Mutating a minibinder against Streptomyces acyl-CoA thioesterase II

An arginine on a loop beside a stretch of β-sheet is the landmark of this site on acyl-CoA thioesterase II from Streptomyces. Our binder is a helical protein of 63 residues. All structures here are computed, and every verdict on binding is a prediction drawn from a modelled interface, with nothing measured.

The target sequence: MRAAGPEAAPRRDGKALRMGIQPWSSVKYQDNREAPSTRVSVVMDPVPAGRLLIVEHLSGYAAIGQDDVVDEIWASDGGTQQVQLPVHFASRPLNYGGGLGVARNHQFGSPVRLYVAGGAVITVSVDANTAGFVLAKVVGQLVDP

The starting binder: SSEDVEILQELADKMLSGEGVTPELMDRVIAVHKNDPEVKEMIEENFSEEEQDILLEIINFLD

The predicted pose of the binder on its target:
């Protein structure tokens, strides 16, 4: 059994151990609590050039002022791949200090099926009157285009 | 490890004070979660109830 087949076709150098389909994820965070805003956007890691990302799940965790509600949550690749994301529940109030103060964390997310080109960047955005921070996670598979 | 506790302590301090948490600090926290399978026990053993509330919400999300 020779696990290290000669995927020689490839690729230059990297470590190109995987061919075709590779798991991929990105977890990123944006904190605007010092000056909460009507939109907090998290910029995910760029999709590697030359590959296609099939996004299978998007999720996030957003702190919103305790007396506020989420207006909209969505993700976009800057082009045609966009999706709105549902909120599942909100925490009890916690004190986050600063300009945000007492807030509730909202967990949001959905299985999805987006096709994001290499070089593109997924942004996850949360709209509310007092959005403080967002932690977002993208999970999918890299494939060859 | 004591380095992991220091990273989580910095996160808790900034969350509770309202001082902004930089993406770089959060990346370090994400790495703690990825590399330490006992991170929840460490949080429960080393942090106050108020600190635990904030830290565990983030760590549970990362699961």
């Amino acid at each position: 059994m020779r696990a290290a087949g000669p995927e020689a076709a490839p690729r230059r150098d990297g470590k190109a151990l995987r061919m075709g389909i590779q798991p991929w994820s990105s977890v990123k965070y944006q904190d605007n609590r010092e000056a909460p805003s009507t939109r907090v956007s998290v910029v995910m890691d760029p999709v590697p050039a030359g590959r296609l990302l099939i996004v299978e799940h998007l999720s996030g965790y957003a702190a919103i002022g305790q007396d506020d509600v989420v207006d909209e949550i969505w993700a976009s690749d800057g082009g045609t791949q966009q999706v709105q994301l549902p909120v599942h529940f909100a925490s009890r109030p916690l004190n986050y200090g600063g300009g945000l103060g007492v807030a509730r964390n909202h967990q949001f997310g959905s299985p999805v099926r987006l096709y994001v080109a290499g070089g593109a960047v997924i942004t996850v955005s949360v709209d509310a009157n007092t959005a403080g921070f967002v932690l977002a996670k993208v999970v999918g598979q890299l494939v060859d285009p | 490890s004591s380095e992991d506790v220091e990273i989580l302590q910095e996160l808790a301090d900034k969350m509770l004070s309202g001082e902004g948490v930089t993406p770089e600090l959060m990346d370090r926290v994400i790495a703690v979660h990825k590399n330490d399978p006992e991170v929840k026990e460490m949080i429960e053993e080393n942090f106050s109830e108020e600190e635990q509330d904030i830290l565990l919400e983030i760590i549970n999300f990362l699961d």

That arginine, target Arg33, hydrogen-bonds to the binder's backbone at the end of helix 1 and in the following loop. Binder helix 4 lies across the target's strands. Each mutant is built on the best design so far, the incumbent, and compared with it. Mutations always refer to the binder.

1. What happens with p.Leu16Phe in helix 1 and p.Asp27Tyr in helix 2? The mutant is disfavored by the calculation. Leu16 only brushes target Asn95 and Gly97, and Asp27 has no steady partner. With both aromatic rings present, the model cannot place the binder reliably, so the contacts offer no explanation.

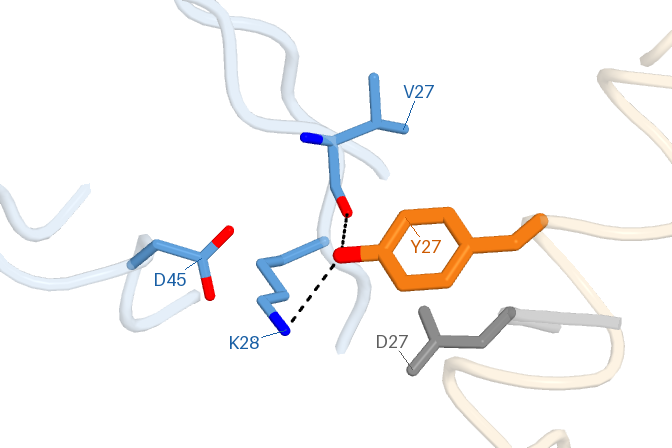
The p.Asp27Tyr site with target Val27, Lys28 and Asp45; in close-ups the old side chain is gray, the new one orange and target residues blue. Here and below, any dashes link polar atoms that lie close in one sampled model; the text counts only contacts that most of the models share.

2. Suppose p.Leu16Phe comes with p.Val21Ala, in the loop after helix 1? This ranks worse, and its pose is uncertain. In the incumbent, Val21 rests against target Tyr29 while its backbone bonds to target Asp31. Alanine would cover less of the ring, though the phenylalanine could equally be responsible.

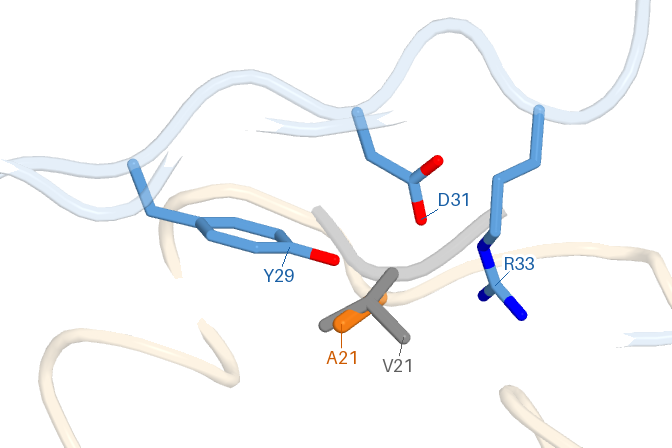
The p.Val21Ala variant laid onto the earlier pose, with target Tyr29, Asp31 and Arg33.

3. How do p.Gly18Ala in that loop and p.Leu62Tyr in helix 4 fare? They bring a predicted loss, with no dependable pose. Gly18 skims target Arg33 and the Tyr96 to Gly98 stretch, while Leu62 grazes target Val27 and Lys137. Glycine permits turns that alanine resists, which may matter here.

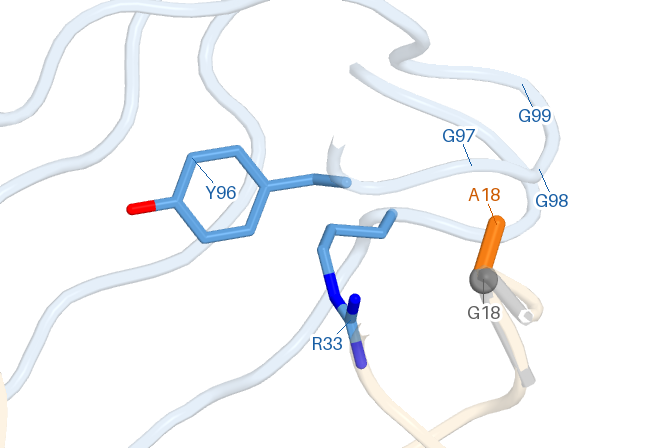
The p.Gly18Ala variant laid onto the earlier pose, with target Arg33, Tyr96 and Gly97 to Gly99.

4. What of p.Asp53Gln and p.Ile58Arg, both in helix 4? The mutant is inferior by the score. Asp53 forms a salt bridge with target Arg92, and Ile58 leans on target Tyr61. Removing a negative charge and adding a positive one plausibly suits this arginine-bearing patch poorly, but the new pose is too uncertain to tell.

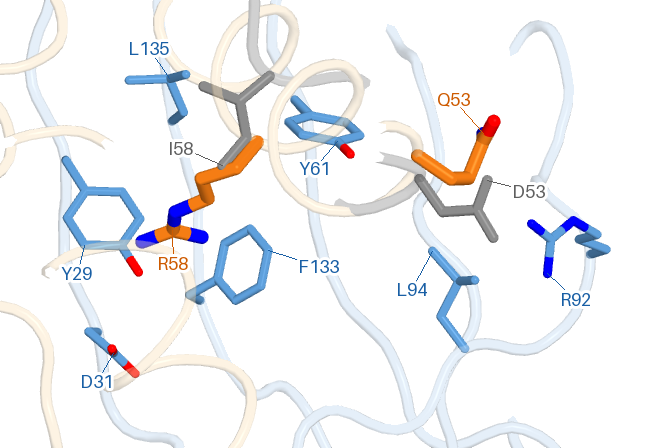
The p.Asp53Gln and p.Ile58Arg variant laid onto the earlier pose, with target residues including Tyr61, Arg92 and Leu94.

5. And p.Gly20Lys in the loop with p.Asp53Glu in helix 4? The modelled interface improves greatly, and this becomes the incumbent. Gly20 hardly reaches the target, whereas Lys20 lies against target Asp31 and Glu34 and bonds to Glu34 through its backbone. A long, positive side chain should suit these acidic neighbors. Glu53 retains the bridge to target Arg92 and the contact with Leu94.

Elsewhere, binder Met15 trades side-chain contact with target Arg33 for Tyr29, Leu62 settles against target Val27, and Ile58 eases off target Tyr61. Both mutations carry forward, and their shares of the credit cannot be separated.

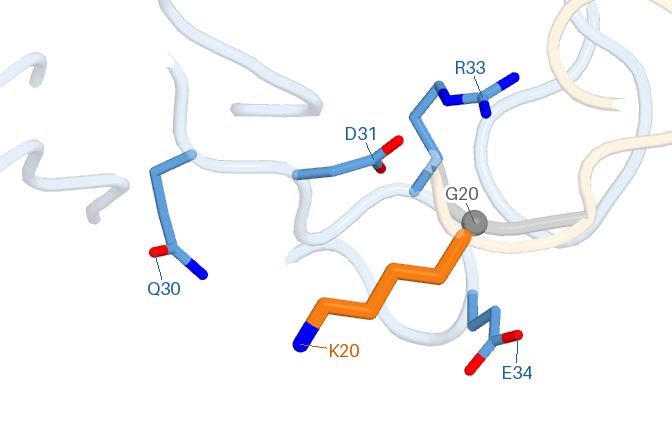
The p.Gly20Lys site with target Gln30, Asp31, Arg33 and Glu34.

6. Where do p.Glu19Lys in the loop and p.Glu57Ile in helix 4 take us? To a large predicted loss. Lys19 keeps the backbone bond to target Arg33, though it puts like charges near each other. Glu57 touches target Tyr61 and hydrogen-bonds to Asn105; isoleucine cannot make that bond and scarcely meets either. Binder Leu62 also leaves target Val27.

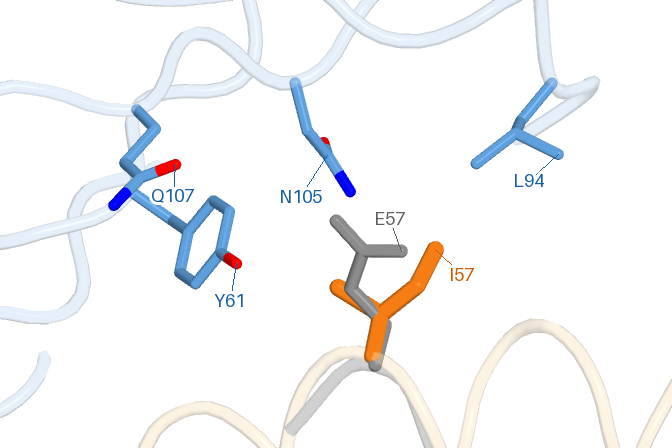
The p.Glu57Ile site with target Tyr61, Leu94, Asn105 and Gln107.

7. What comes of p.Asp27Glu in helix 2 and p.Ile58Leu in helix 4? The pair ranks worse. Glu27 preserves the salt bridge that Asp27 now makes with target Lys28, and Leu58 is as marginal near target Tyr61 and Leu135 as isoleucine. Binder Ile54 gains target Tyr96 while Leu62 loses target Val27, so the contacts give no clear cause.

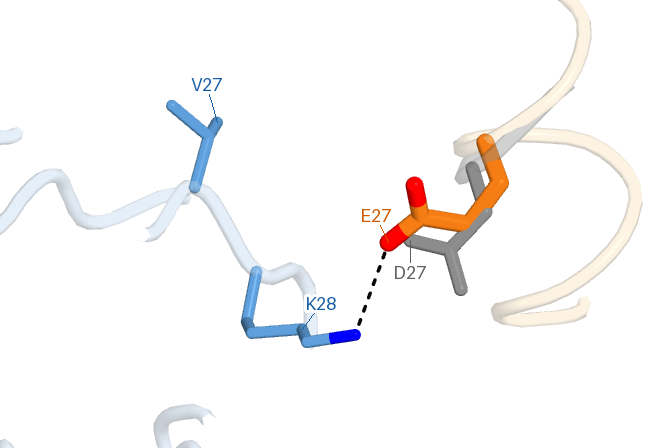
The p.Asp27Glu site with target Val27 and Lys28.

8. Consider p.Glu19Val with p.Glu53Gln: what follows? The modelled interface deteriorates sharply. Val19 still bonds to target Arg33 through its backbone, but neutral Gln53 loses the bridge to target Arg92 and most of its contact with Leu94. That missing charge pair is a likely contributor. Binder Ile54 and Ile58 move against target Leu94 and Tyr61 without making up the difference.

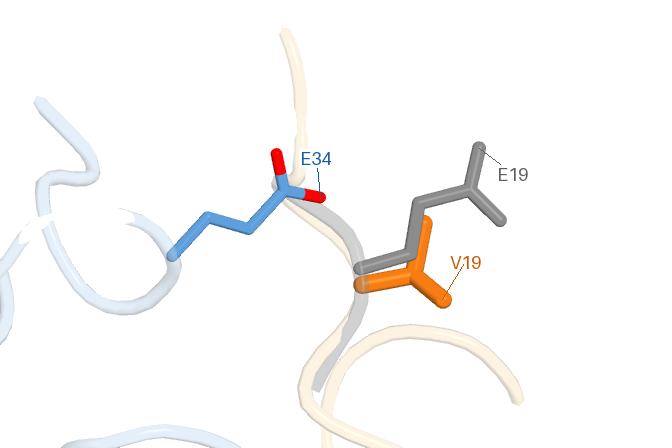
The p.Glu19Val site with target Glu34.

9. How does helix 4 respond to p.Glu57Gln and p.Leu62Lys? The mutant is strongly disfavored by the calculation, and its placement is unresolved. Glu57 bonds to target Asn105, which glutamine could also do in principle. Leu62 covers target Val27, with its backbone bonded to Lys137. Lysine there would put charge beside a nonpolar group and another lysine, a possible cost.

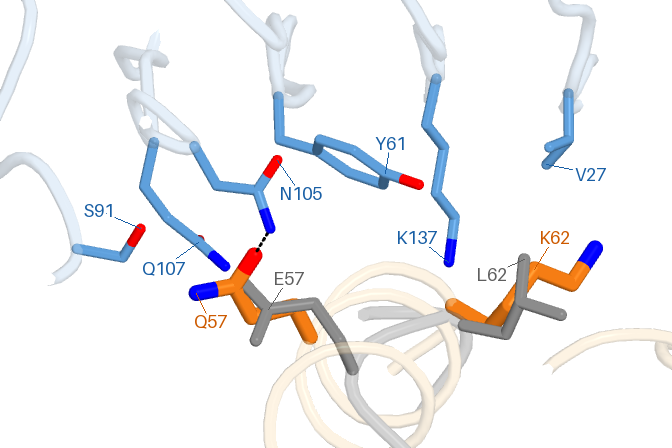
The p.Glu57Gln and p.Leu62Lys sites with target residues including Val27, Tyr61, Asn105 and Lys137.

10. What about p.Phe61Ala and p.Asp63Ile at the binder's C-terminus? The result is far inferior by the score. Binder Phe61 spreads over target Ser59, Gly60, Tyr61 and Leu135 to Lys137, whereas alanine retains only Gly60. Position 63 grazes target Lys137 either way, so the missing ring is the likelier cause. The interface also shifts: binder Lys20 loses target Glu34 and Met15 loses Tyr29, though other contacts form.

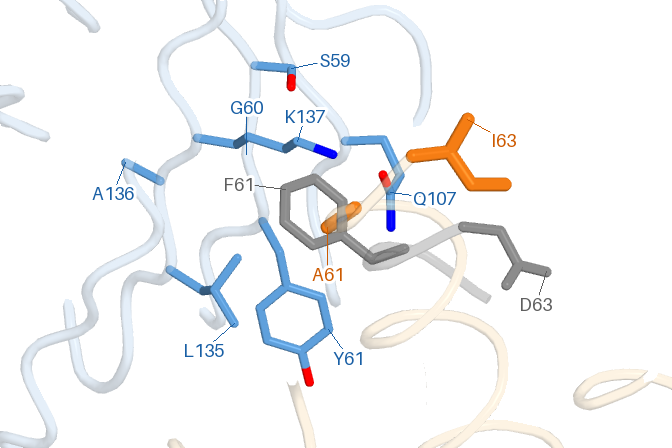
The p.Phe61Ala and p.Asp63Ile sites with target residues including Ser59, Gly60, Tyr61, Leu135 and Lys137.

11. What does the calculation make of p.Lys20His with p.Glu57Val? It ranks the mutant far worse. His20 hydrogen-bonds to the backbone of target Asp31 and keeps its own backbone bond to Glu34, but no longer lies against that glutamate. Val57 touches target Tyr61 and gives up Asn105, and binder Leu62 slips off target Val27. Binder Ser17 and Ile54 gain contacts, apparently too little to compensate.

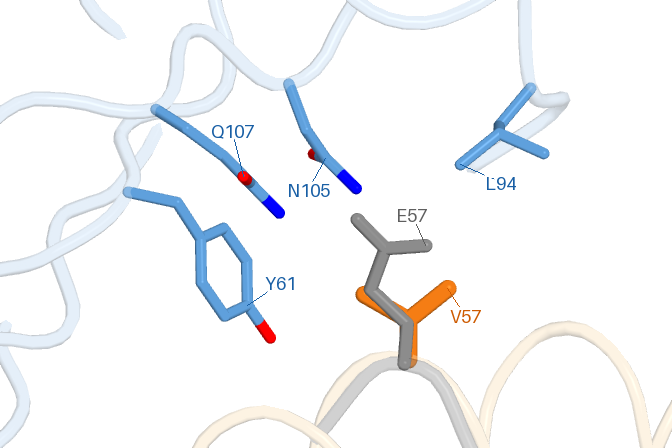
The p.Glu57Val site with target Tyr61, Leu94, Asn105 and Gln107.

12. Now take p.Val21Ile in the loop and p.Ile58His in helix 4: which way does it go? The predicted loss is large, and no trustworthy pose emerges. Val21 sits against target Tyr29, where a longer branch might crowd the loop. Ile58 only skirts target Tyr61 and Leu135, and histidine would make that spot more polar. Either could be responsible.

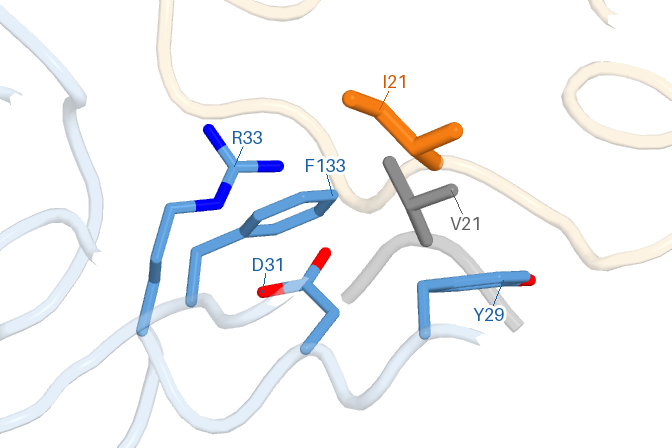
The p.Val21Ile site with target Tyr29, Asp31, Arg33 and Phe133.

13. What is the effect of p.Gly18Trp together with p.Glu57Trp? The calculation strongly disfavors it and finds no secure placement. Gly18 now makes a backbone-to-backbone hydrogen bond with target Tyr96, an approach that may leave little room for a side chain. That reading also fits the earlier alanine. Trp57 meanwhile replaces the polar partner of target Asn105 with a bulky ring.

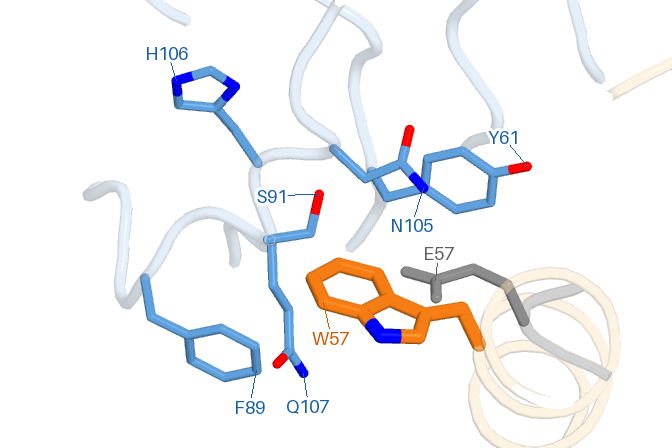
The p.Glu57Trp site with target residues including Tyr61, Phe89, Asn105 and Gln107.

14. And p.Met15Glu in helix 1 with p.Glu53Trp? The modelled interface deteriorates greatly, leaving the pose in doubt. Met15 nestles among target Tyr29, Tyr96 and Phe133, an aromatic cluster that should suit flexible, nonpolar methionine better than a carboxylate. Tryptophan, for its part, cannot replace the salt bridge from Glu53 to target Arg92.

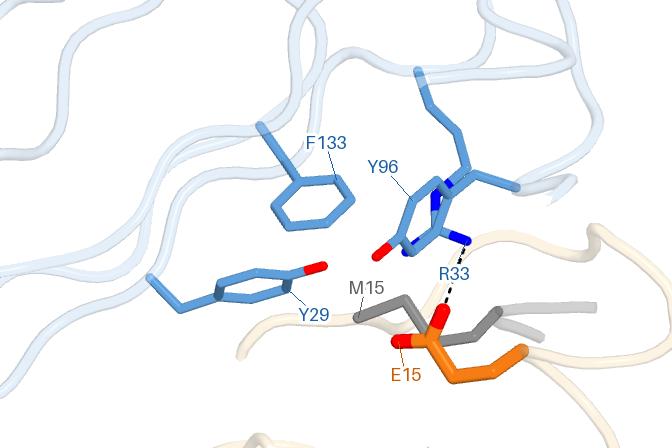
The p.Met15Glu site with target Tyr29, Arg33, Tyr96 and Phe133.

15. What happens with p.Leu11Val in helix 1 and p.Glu57Asn in helix 4? This mutant is favored by the calculation and becomes the incumbent, carrying both mutations forward. Neither residue at position 11 steadily touches the target. Asn57 gives up the hydrogen bond to target Asn105 and only brushes that residue, Tyr61 and Leu94. The contacts do not explain the gain, but they show that this bond is dispensable. Its loss alone is therefore a poor explanation for earlier results at position 57.

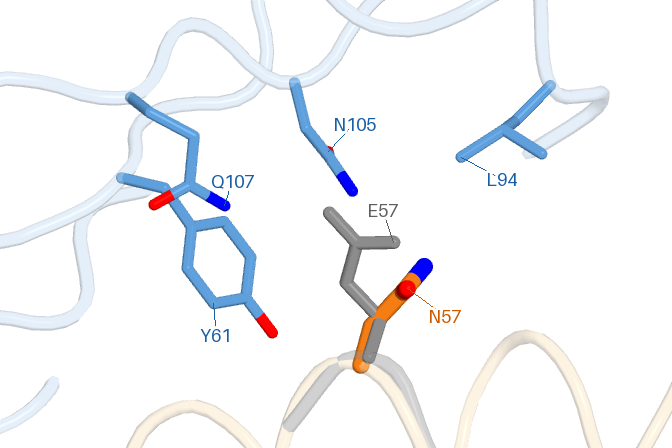
The p.Glu57Asn site with target Tyr61, Leu94, Asn105 and Gln107.

16. How does helix 2 take p.Met26Leu and p.Lys34Glu? The mutant ranks far worse, without a reliable pose. Met26 rests against target Tyr29, and branched leucine may fit there differently. Binder Lys34 forms a salt bridge with target Glu7, so reversing its charge would turn attraction into repulsion.

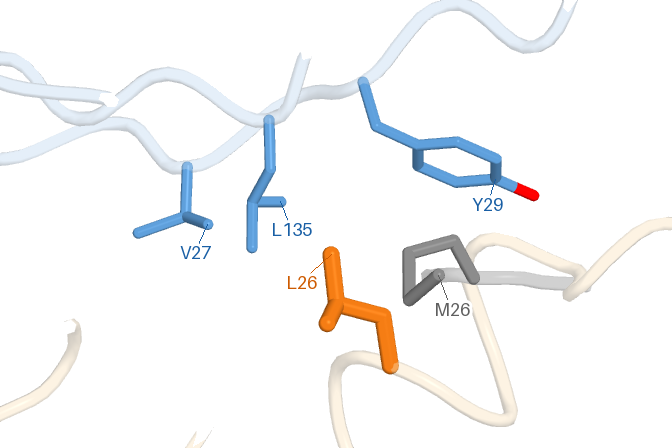
The p.Met26Leu site with target Val27, Tyr29 and Leu135.

17. What follows from p.Met15Gln and p.Glu53Ile? A predicted loss. Gln15 hydrogen-bonds to target Tyr29 and still meets Tyr96, but loses the methionine's nonpolar contact with Tyr29 and Phe133. Ile53 forfeits the bridge to target Arg92 and hardly reaches Leu94. The backbone bonds from binder Lys14 and Glu19 to target Arg33 also disappear, suggesting a loosened loop.

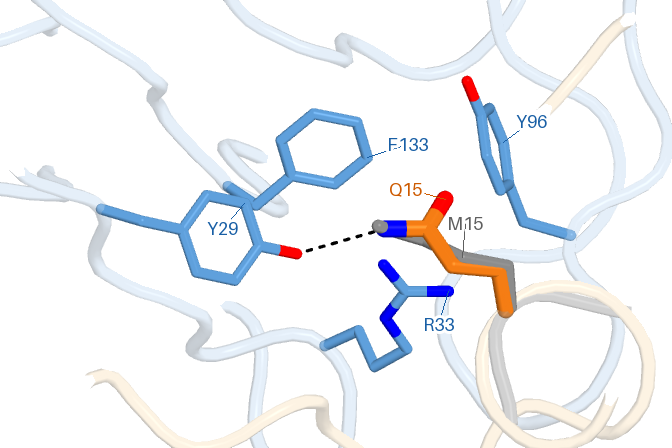
The p.Met15Gln site with target Tyr29, Arg33, Tyr96 and Phe133.

18. Where does p.Lys34Met in helix 2, paired with p.Ile58Glu in helix 4, leave us? With a mutant far inferior by the score, whose pose cannot be trusted. Methionine lacks the charge that pairs Lys34 with target Glu7. Ile58 now bonds to target Tyr61 through its backbone, and glutamate would bring a charge near that ring and target Leu135, perhaps unfavorably.

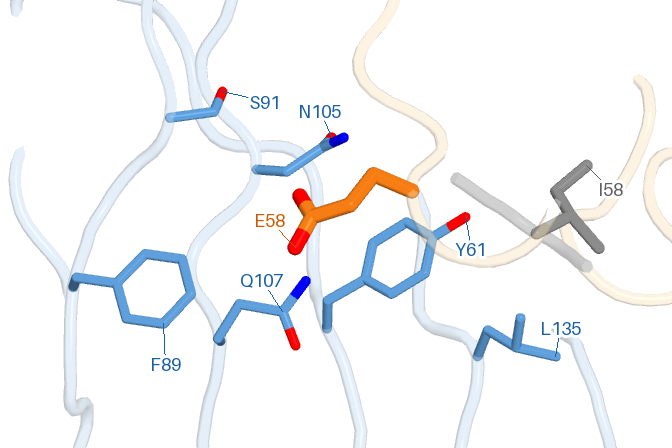
The p.Ile58Glu variant laid onto the earlier pose, with target residues including Tyr61, Phe89, Asn105 and Leu135.

19. What of p.Pro23Arg and p.Lys34Arg, both in helix 2? The modelled interface deteriorates. Pro23 only skims target Tyr29 and Gln30, and Arg23 adds a hydrogen bond to Gln30. Binder Arg34, though still positive, loses the bridge to target Glu7 and finds no steady partner. Charge alone seems insufficient there, although removing the proline may also cost something.

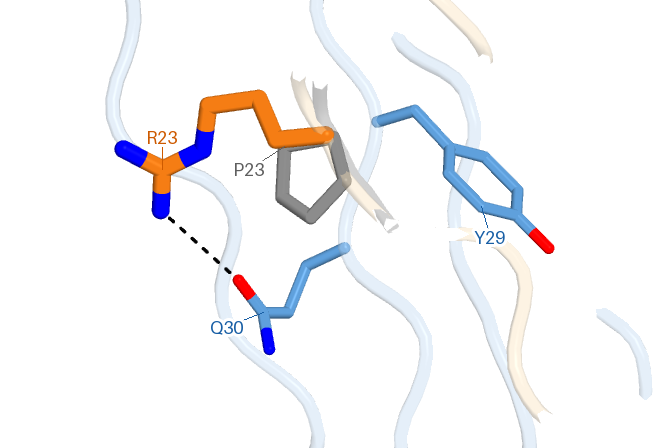
The p.Pro23Arg site with target Tyr29 and Gln30.

The best design is mutant 15, carrying p.Leu11Val, p.Gly20Lys, p.Asp53Glu and p.Glu57Asn. It ranks far better than the start, and its predicted interface is a confident one.

Its sequence: SSEDVEILQEVADKMLSGEKVTPELMDRVIAVHKNDPEVKEMIEENFSEEEQEILLNIINFLD

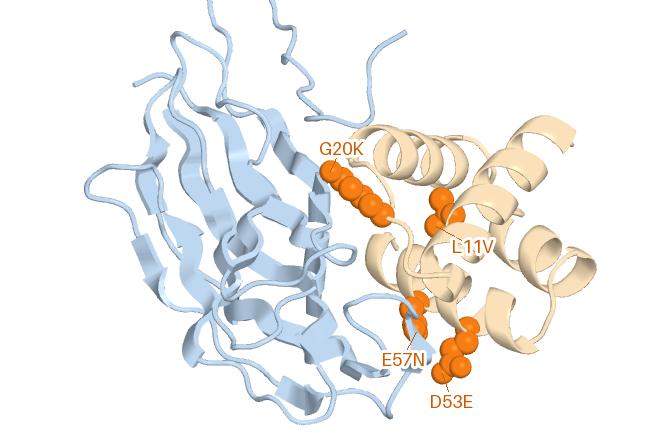
The whole final complex, with the target pale blue, the binder pale orange and side chains that differ from the start as orange spheres.

So what does this target want? Because the mutations came in pairs, the preferences at single positions are inferences. The predictions favor nonpolar side chains over the target's strands and aromatic rings: binder Phe61 across target Ser59 to Tyr61 and Leu135 to Lys137, Met15 among target Tyr29, Tyr96 and Phe133, Val21 and Met26 against target Tyr29, and Ile30 and Leu62 against target Val27.

Around these they favor matched charges: binder Glu53 with target Arg92, Asp27 with target Lys28, Lys34 with target Glu7, and Lys20 beside target Asp31 and Glu34. The binder's first loop should offer its backbone to target Arg33, Asp31 and Tyr96, with glycine at position 18. Asparagine at 57, alongside valine at 11, is preferred for reasons the contacts leave open.

The predictions weigh against shrinking binder Phe61, making Met15 polar, removing the acid at 53, and replacing Gly18, Lys34 or Ile58. A new hydrogen bond, in these models, is no assurance of a better interface.